The target is a VOC domain-containing protein from Cystobacter.

Target sequence: MGYAAEIPRRNWFAYFELLSERASSHPLRLEVEDGGGASWRMEQALPLVGIDVESREQGTLEVTVGTLRREFTHHINDPEHVHLLMDDEGNIQCIRIEDRDGVRSLLYFEGEEPVPAWFHADAPGADEAASWT

Starting minibinder sequence: MTEKEEDARARAIQLMIRNGIKLTDDGTTLTFRKDDETGKPILSVGDKSMPVSPETVEALIELFLFPEE

Co-folded model of the target and the binder:
């Protein structure tokens, strides 16, 4: 059994900064789909490099996976919702990012070591810059 | 891979290109974007660019990420 929690937009920057630091190199498999049957998924998981919020484009999310020599960056230009899908122990199973058009980007955490979600009512990012500095 | 699965992947690749895809290899960056006028994928390397098919984009992504050893 597991559950989902939505990360409010105001928390995205601080949350993904924390996650990118704490879950660096964790095997992550990207899948992109819509409700109309479009579906693409990576053949295998690649190490997480970072999930970044691009401030100049007002919430664009960039998901980068790969190694020091080969990186792949997936862009989500109009993200509307970010959900953490967690197991009963509060470890991340998947991050689901849905854009304005209903296209879903699914980030499956497939490493052997669990990644705690680190998301609570008083988690970092409620006042993003002040919470971490 | 069935024909239905190939069609589904091609459509998803076009959704990804709409927003842009970036591949970096040892300092060399490849980008894929949708051409606003033709709707076709454009591969760019440095200041050079060329149109490519969605099938070519998928093949390059897979070759780049998962090269044969």
């Amino acid at each position: 059994m597991g559950y989902a929690a939505e990360i409010p937009r105001r928390n995205w920057f601080a949350y993904f900064e924390l996650l990118s630091e704490r879950a660096s190199s964790h095997p992550l498999r990207l899948e992109v789909e819509d409700g109309g049957g479009a579906s693409w998924r990576m053949e295998q998981a690649l190490p997480l490099v970072g999930i970044d919020v691009e401030s100049r484009e007002q919430g664009t999310l960039e998901v980068t996976v790969g190694t020091l020599r080969r990186e792949f960056t997936h862009h989500i230009n109009d993200p509307e919702h970010v959900h953490l899908l967690m197991d009963d122990e509060g470890n991340i199973q998947c991050i689901r990012i849905e854009d304005r058009d209903g296209v879903r980007s699914l980030l499956y955490f497939e490493g052997e070591e669990p990644v705690p979600a680190w998301f609570h009512a008083d988690a970092p990012g409620a006042d993003e810059a002040a919470s971490w500095t | 891979m069935t024909e239905k699965e190939e069609d589904a992947r091609a459509r998803a690749i076009q959704l990804m290109i709409r927003n842009g895809i970036k591949l970096t290899d040892d300092g060399t960056t490849l980008t894929f974007r949708k051409d606003d006028e033709t709707g076709k994928p454009i591969l760019s390397v440095g200041d050079k660019s060329m149109p490519v098919s969605p099938e070519t984009v998928e093949a390059l992504i897979e070759l780049f990420l998962f090269p044969e050893e």

All structures and binding outcomes described here are computed predictions, not measurements.

## Candidate 1

Due to p.Glu3Pro and p.Met16Leu, the predicted interaction is reinforced. Both sit in the binder's first helix, where position 3 makes no lasting target contact. Met16 lies against the target's Val32 and Trp40, whereas Leu16 spans Trp40 and Phe72. Binder Leu15 also settles against target Val32, Glu33 and Ala38, although the helix loses hydrogen bonds to Gly37 and Ser39. A more compact hydrophobic residue may seat the helix better, but neither substitution is tested alone. This candidate becomes the parent, the design on which further substitutions are made.

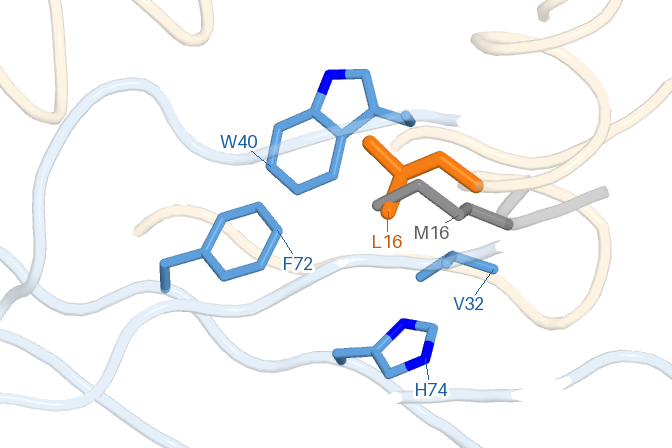
p.Met16Leu, with the old side chain gray, the new one orange, and target Val32, Trp40, Phe72 and His74 blue. Each close-up shows one of several predicted models, with close polar atoms joined by dashes; the discussion ignores those that don't recur across predictions.

## Candidate 2

The variant with p.Leu16Ala and p.Pro67Tyr is predicted to bind about as well as the parent. Ala16 still meets target Trp40 but falls short of Phe72. In the binder's tail, Tyr67 only grazes target Arg70, which binder Phe64 now leans against. Reaching Phe72 from position 16 therefore seems dispensable, unless the changes offset each other. The parent is kept.

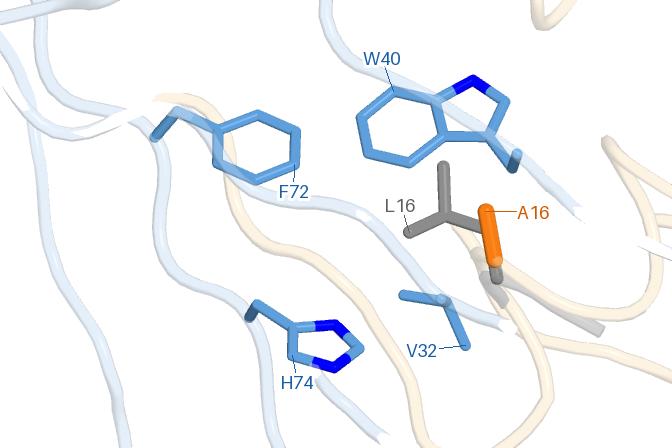
p.Leu16Ala beside target Val32, Trp40, Phe72 and His74.

## Candidate 3

Per the model, p.Glu6Arg with p.Asp25Leu probably boosts affinity. Position 6 stays off the target. In the binder's first strand, Asp25 forms a salt bridge with target Arg70, while Leu25 rests against both Arg69 and Arg70. Arginine has a hydrocarbon stem beneath its charged tip, which may explain why a nonpolar neighbour suits it here. Both substitutions pass into the new parent.

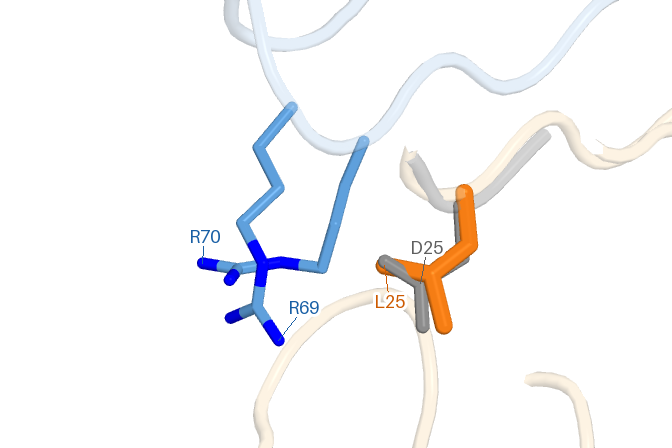
p.Asp25Leu beside target Arg69 and Arg70.

## Candidate 4

With p.Thr24Arg and p.Lys34Arg, the modelled interaction is essentially undisturbed. Arg24 keeps threonine's backbone pairing with target Glu71, adding a salt bridge to that residue and a hydrogen bond to the backbone of Leu68. Binder position 34, in the second strand, lies outside the interface. Exposed polar bonds compete with water, which may be why these bring no clear gain. Neither substitution is kept.

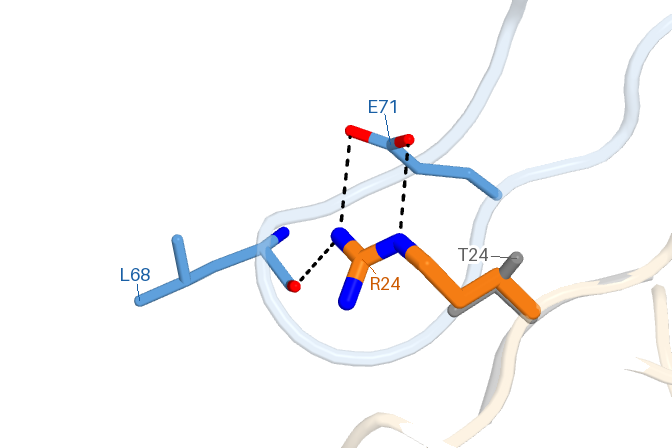
p.Thr24Arg beside target Leu68 and Glu71.

## Candidate 5

The variant with p.Arg18Ala, p.Leu23Met, p.Glu62Gln and p.Phe66Val is expected to bind far less tightly than the parent. Ala18 forfeits the first helix's salt bridges to target Asp99 and Asp101, and Val66 leaves the target's Met42, Gln44 and Leu46. Met23 still meets target Phe72, while Gln62 removes a negative charge near target Glu43. Losing the salt bridges is a plausible cause, though the other changes cannot be excluded. The parent stays.

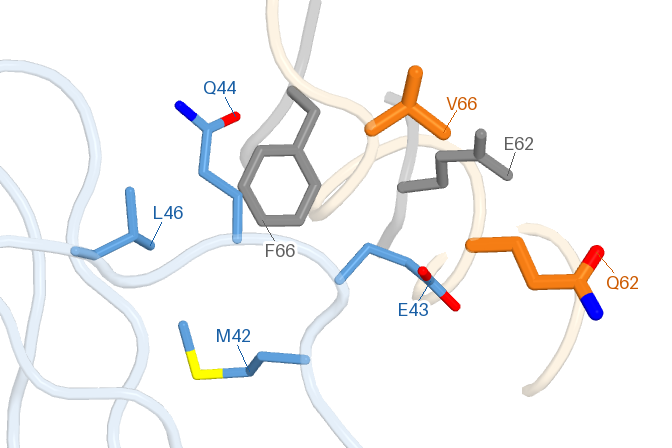
p.Phe66Val and p.Glu62Gln with target Met42, Glu43, Gln44 and Leu46.

## Candidate 6

Per the model, p.Asn19Ala with p.Leu65Ala probably lowers affinity sharply. In the loop after the first helix, Asn19 fits against target His75 and Asn77, whereas alanine offers only a backbone hydrogen bond to Asn77. In the second helix, Ala65 cannot match leucine's reach to target Leu46 and Phe72. Binder Leu15 loses contacts as well. Either truncation could leave a costly gap, and both are discarded.

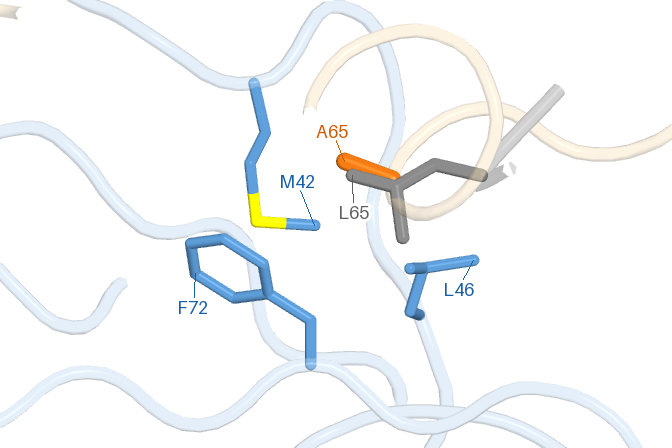
p.Leu65Ala beside target Met42, Leu46 and Phe72.

## Candidate 7

Due to p.Ala12Ser, p.Ile21Val, p.Lys22Arg and p.Thr24Arg, the computed interaction is reinforced. Ser12 stays against target Trp40 and adds a hydrogen bond to the Ser39 backbone. Along the binder's first strand, Val21 keeps contact with target Phe72, while Arg22 and Arg24 form salt bridges with the target's Glu62 and Glu71, respectively.

Matching these acidic residues while preserving the backbone pairing may help. However, Arg24 brings no clear gain in candidate 4, so the benefit probably involves its companions. All four substitutions enter the new parent.

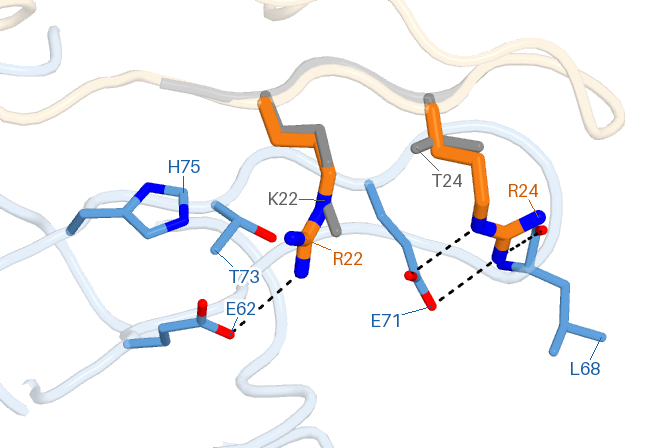
p.Lys22Arg and p.Thr24Arg with target Glu62, Leu68, Glu71, Thr73 and His75.

## Candidate 8

The variant with p.Ala8Glu, p.Val52Ile, p.Phe66Ala and p.Glu69Asp is predicted to bind about as well as the parent. Of these positions, only 66 steadily touches the target. Its ring covers target Met42, Glu43, Gln44 and Leu46, whereas alanine makes a backbone hydrogen bond to Arg70. Despite its broad footprint, the ring appears replaceable. The parent is unchanged.

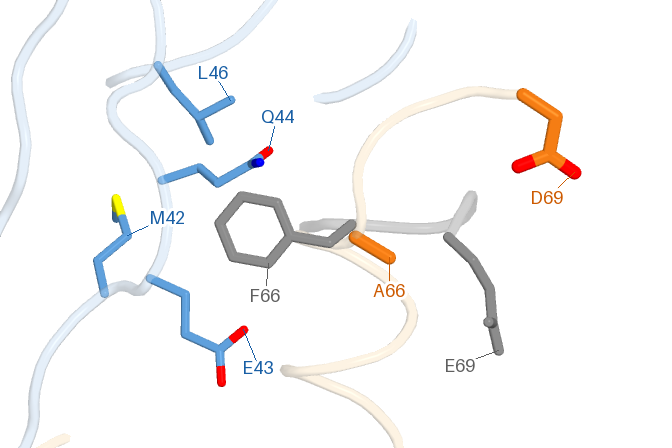
p.Phe66Ala and p.Glu69Asp with target Met42, Glu43, Gln44 and Leu46.

## Candidate 9

Per the model, combining p.Asp36Lys, p.Pro51Val, p.Val52Ile and p.Phe66Ala probably does not alter affinity. The first three lie off the interface. Ala66 again trades the ring's contacts for a backbone bond to target Arg70, and binder Pro67 and Glu68 come to rest against target Gln44 and Arg70. The tail may compensate by rearranging. None of these substitutions is carried forward.

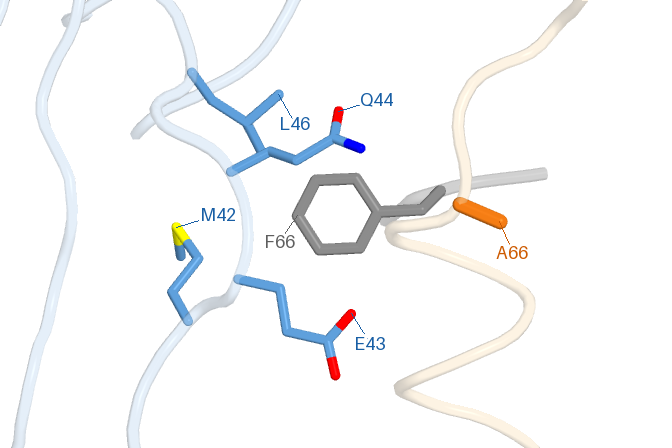
p.Phe66Ala beside target Met42, Glu43, Gln44 and Leu46.

## Candidate 10

Due to p.Val21Trp and p.Ile61Val, the predicted interaction is severely undermined. Trp21 still meets target Phe72, but the adjacent binder Gly20 loses its backbone pairing with target His75. Position 61, in the second helix, only skims the target before and after. The bulky indole may push the paired strands apart, although shortening Ile61 could also disturb the binder's own packing. The parent stays.

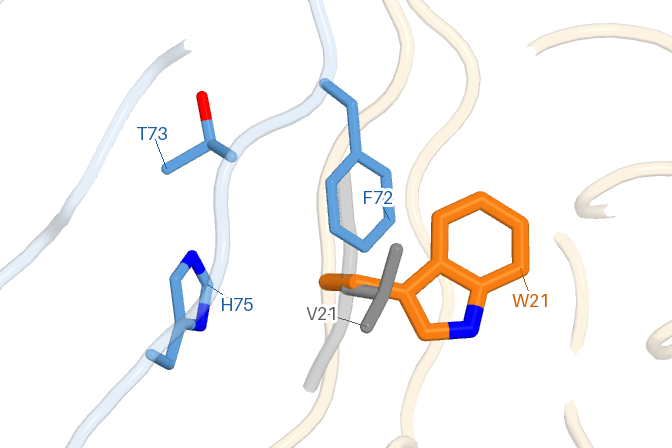
p.Val21Trp beside target Phe72, Thr73 and His75.

## Candidate 11

The variant with p.Arg18Ser, p.Leu23Ile, p.Arg24His and p.Pro67Gly is expected to bind much less tightly than the parent. Ser18 gives up the salt bridges to target Asp99 and Asp101, and His24 the one to Glu71. Ile23 remains against target Phe72, and Gly67 meets target Arg70 through its backbone. As in candidate 5, removing Arg18 accompanies a large loss, which implicates it without isolating it. The candidate is set aside.

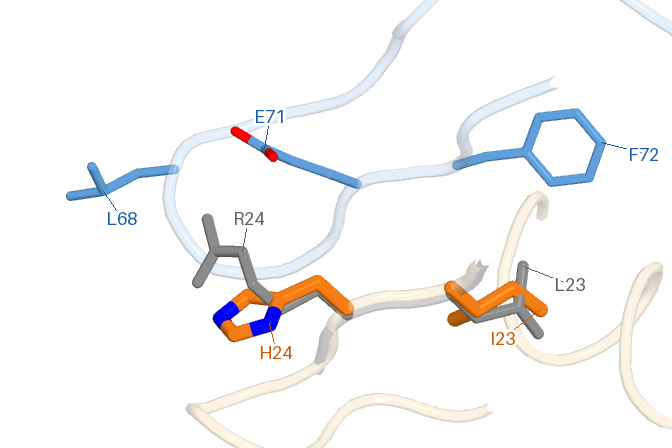
p.Arg24His and p.Leu23Ile with target Leu68, Glu71 and Phe72.

## Candidate 12

Per the model, p.Pro67Met with p.Glu69Asp probably leaves affinity unchanged. Met67 keeps proline's contact with target Arg70 and adds a backbone hydrogen bond. Unlike the unengaged Glu69, Asp69 bonds to target Thr67 and pairs its charge with Arg70. Meanwhile, binder Leu65 and Phe66 slip off target Leu46, so gains and losses may cancel. The parent is retained.

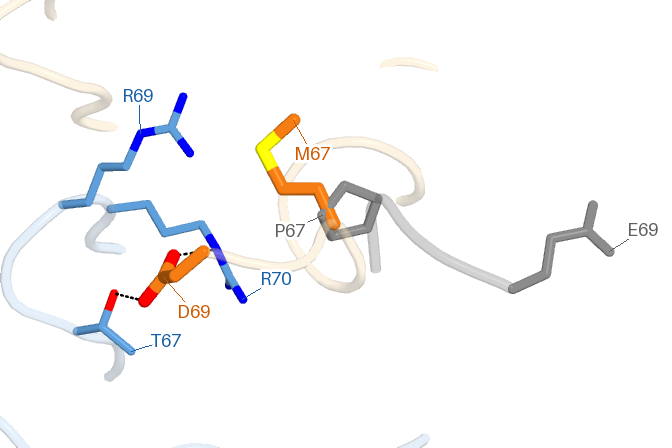
p.Glu69Asp and p.Pro67Met with target Thr67, Arg69 and Arg70, the old binder overlaid on the new pose.

## Candidate 13

With p.Gly46Arg and p.Glu69Asp, the computed interaction is largely undisturbed. Binder position 46 sits in a loop with no lasting target contact, and Asp69 now merely brushes target Gln44. Its salt bridge from candidate 12 does not recur, suggesting that it is not a dependable anchor. Neither substitution is adopted.

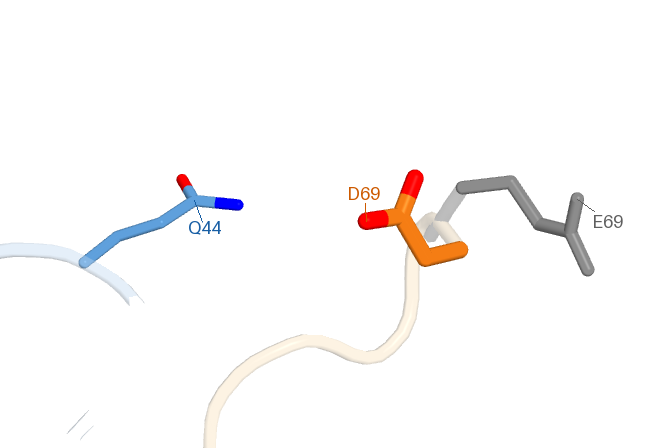
p.Glu69Asp beside target Gln44.

## Candidate 14

The variant with p.Arg24Lys and p.Phe66Ala is predicted to bind about as tightly as the parent. Lys24 keeps the backbone pairing with target Glu71 but loses the salt bridge. Ala66 sheds the ring's contacts again, while binder Glu68 finds a salt bridge with target Arg70. At position 24, the backbone may matter more than the charge pair. The parent stands.

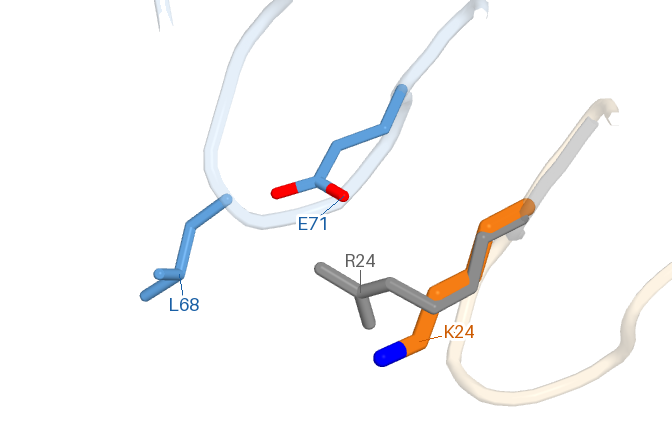
p.Arg24Lys beside target Leu68 and Glu71.

## Candidate 15

Per the model, combining p.Arg11His, p.Ser12Arg, p.Leu15Lys and p.Arg24Asn probably lowers affinity greatly. Leu15 nestles among target Val32, Glu33, Asp34, Ala38 and Val103, but Lys15 retains only Asp34, through contact and a salt bridge. Arg12 loses serine's bond to target Ser39, Asn24 loses the salt bridge to Glu71, and position 11 remains marginal. Binder Leu16 and Phe64 also leave target Phe72. Long, charged side chains at 12 and 15 may unseat the helix from this partly hydrophobic surface. The parent is kept.

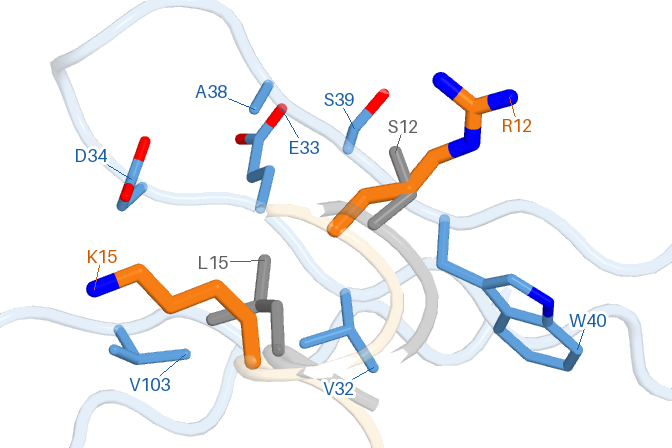
p.Leu15Lys and p.Ser12Arg with target Val32, Glu33, Asp34, Ala38, Ser39, Trp40 and Val103.

## Candidate 16

With p.Gln14Leu and p.Pro67Met, the modelled interaction is much the same. Position 14 belongs to the first helix but does not engage the target with either side chain. Met67 exchanges proline's packing against target Arg70 for a backbone hydrogen bond, and binder Leu65 and Phe66 leave target Leu46. That part of the site again appears forgiving. Both substitutions are dropped.

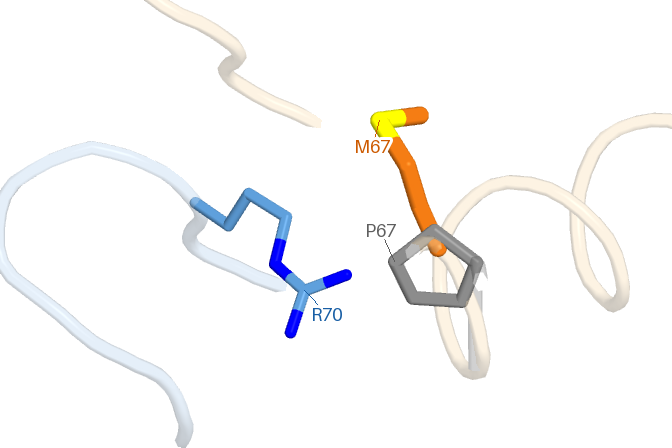
p.Pro67Met beside target Arg70.

## Candidate 17

The variant with p.Leu16Trp, p.Arg22Phe, p.Leu25Glu and p.Phe64Gln is expected to bind far less tightly than the parent. The model cannot place it reliably, so its contacts offer no explanation. Judging from the parent, Trp16 could crowd target Trp40 and Phe72, and Phe22 cannot form a salt bridge with target Glu62. Glu25 and Gln64 also replace nonpolar side chains that rest against target Arg70. The parent remains.

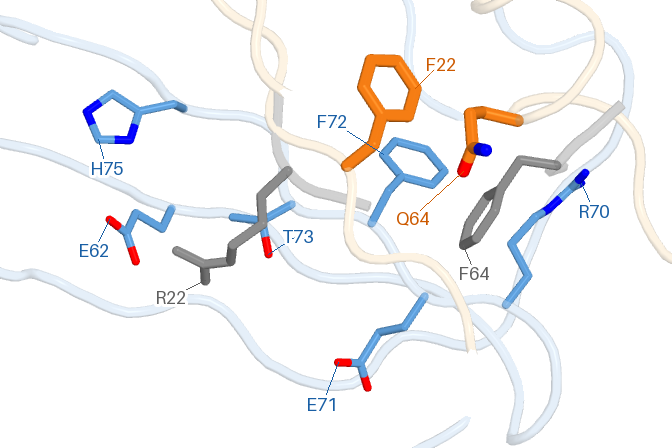
p.Arg22Phe and p.Phe64Gln with target Glu62, Arg70, Glu71, Phe72, Thr73 and His75.

## Candidate 18

Per the model, p.Asp26Glu with p.Leu65Val probably lowers affinity. Just beyond the first strand, Glu26 preserves aspartate's backbone pairing and salt bridge with target Arg69. Leu65 reaches target Trp40, Leu46 and Phe72, but the shorter valine only grazes Met42, Gln44 and Leu46. Together with candidate 6, this suggests that position 65 needs to reach the aromatic residues, since other candidates lose Leu46 without penalty. Neither substitution is kept.

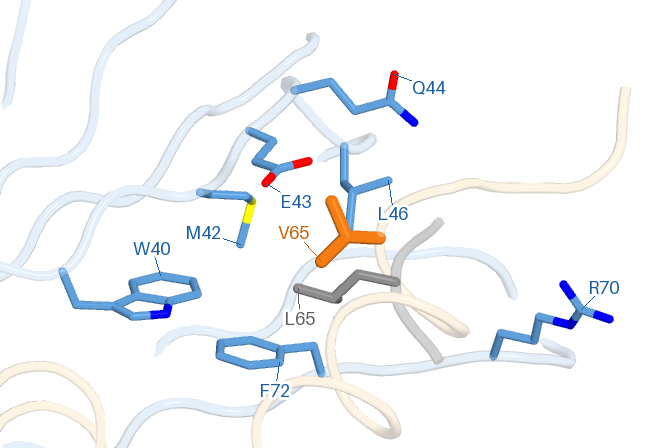
p.Leu65Val with target Trp40, Met42, Glu43, Gln44, Leu46, Arg70 and Phe72.

## Candidate 19

Due to p.Leu16Tyr and p.Phe66Tyr, the predicted interaction is strongly undermined. Tyr16 keeps target Trp40 and Phe72 and also reaches Leu30, Val32 and His74. Tyr66 leaves target Met42 and Leu46 while hydrogen bonding to the backbone of Glu43 and Gln44. The contacts alone do not explain the loss. One possibility is that Tyr16 forces a large ring and a polar hydroxyl into a tight, mostly nonpolar space. The parent is retained.

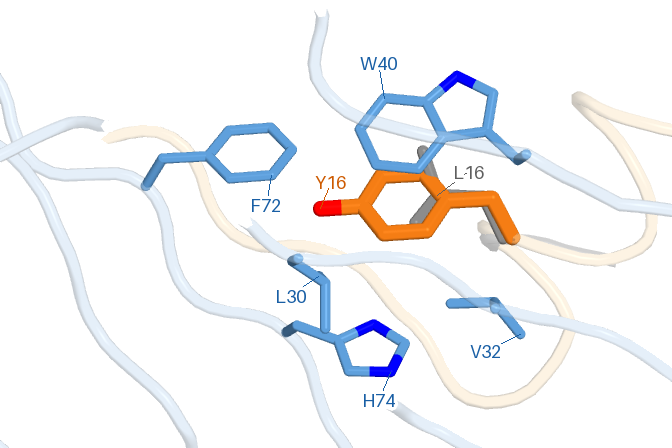
p.Leu16Tyr beside target Leu30, Val32, Trp40, Phe72 and His74.

## The resulting design

Candidate 7 is the best design overall and is predicted to bind far better than the start, with a confidently modelled interface. It carries p.Glu3Pro, p.Glu6Arg, p.Ala12Ser, p.Met16Leu, p.Ile21Val, p.Lys22Arg, p.Thr24Arg and p.Asp25Leu.

Final sequence: MTPKERDARARSIQLLIRNGVRLRLDGTTLTFRKDDETGKPILSVGDKSMPVSPETVEALIELFLFPEE

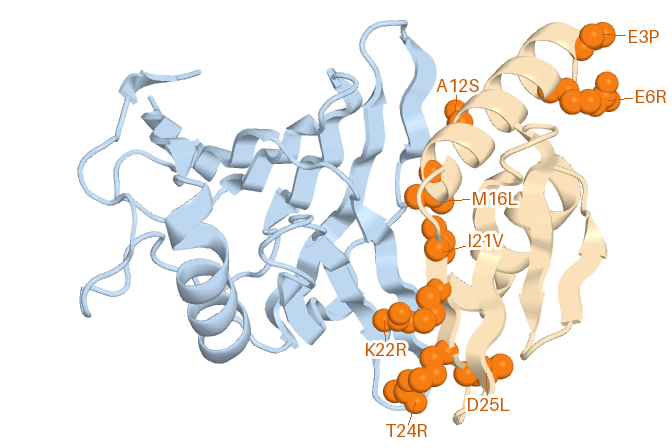
The final complex, with the target pale blue, the binder pale orange and side chains that differ from the start as orange spheres.

## What the target wants

The predictions favor a binder that surrounds the target's Trp40 and Phe72 with closely fitted hydrophobic side chains: Leu16, Val21, Leu23, Phe64 and Leu65. On the first helix, they also favor a small residue at 12, leucine at 15 against target Val32 and Val103, and arginine at 18 facing target Asp99 and Asp101.

Binder positions 20, 22, 24 and 26 pair their backbones with target His75, Thr73, Glu71 and Arg69. Along this stretch, the favored side chains are asparagine at 19, arginine at 22 toward target Glu62, leucine at 25 against target Arg70, and an acid at 26. The salt bridge from binder Arg24 seems optional, and tail positions 66, 67 and 69 accept several substitutions without benefit.

Because the substitutions come in groups, each preference is an inference. On that basis, the predictions argue against large aromatics at 16 or 21, long charged residues at 12 and 15, removing Arg18, and shortening Leu65.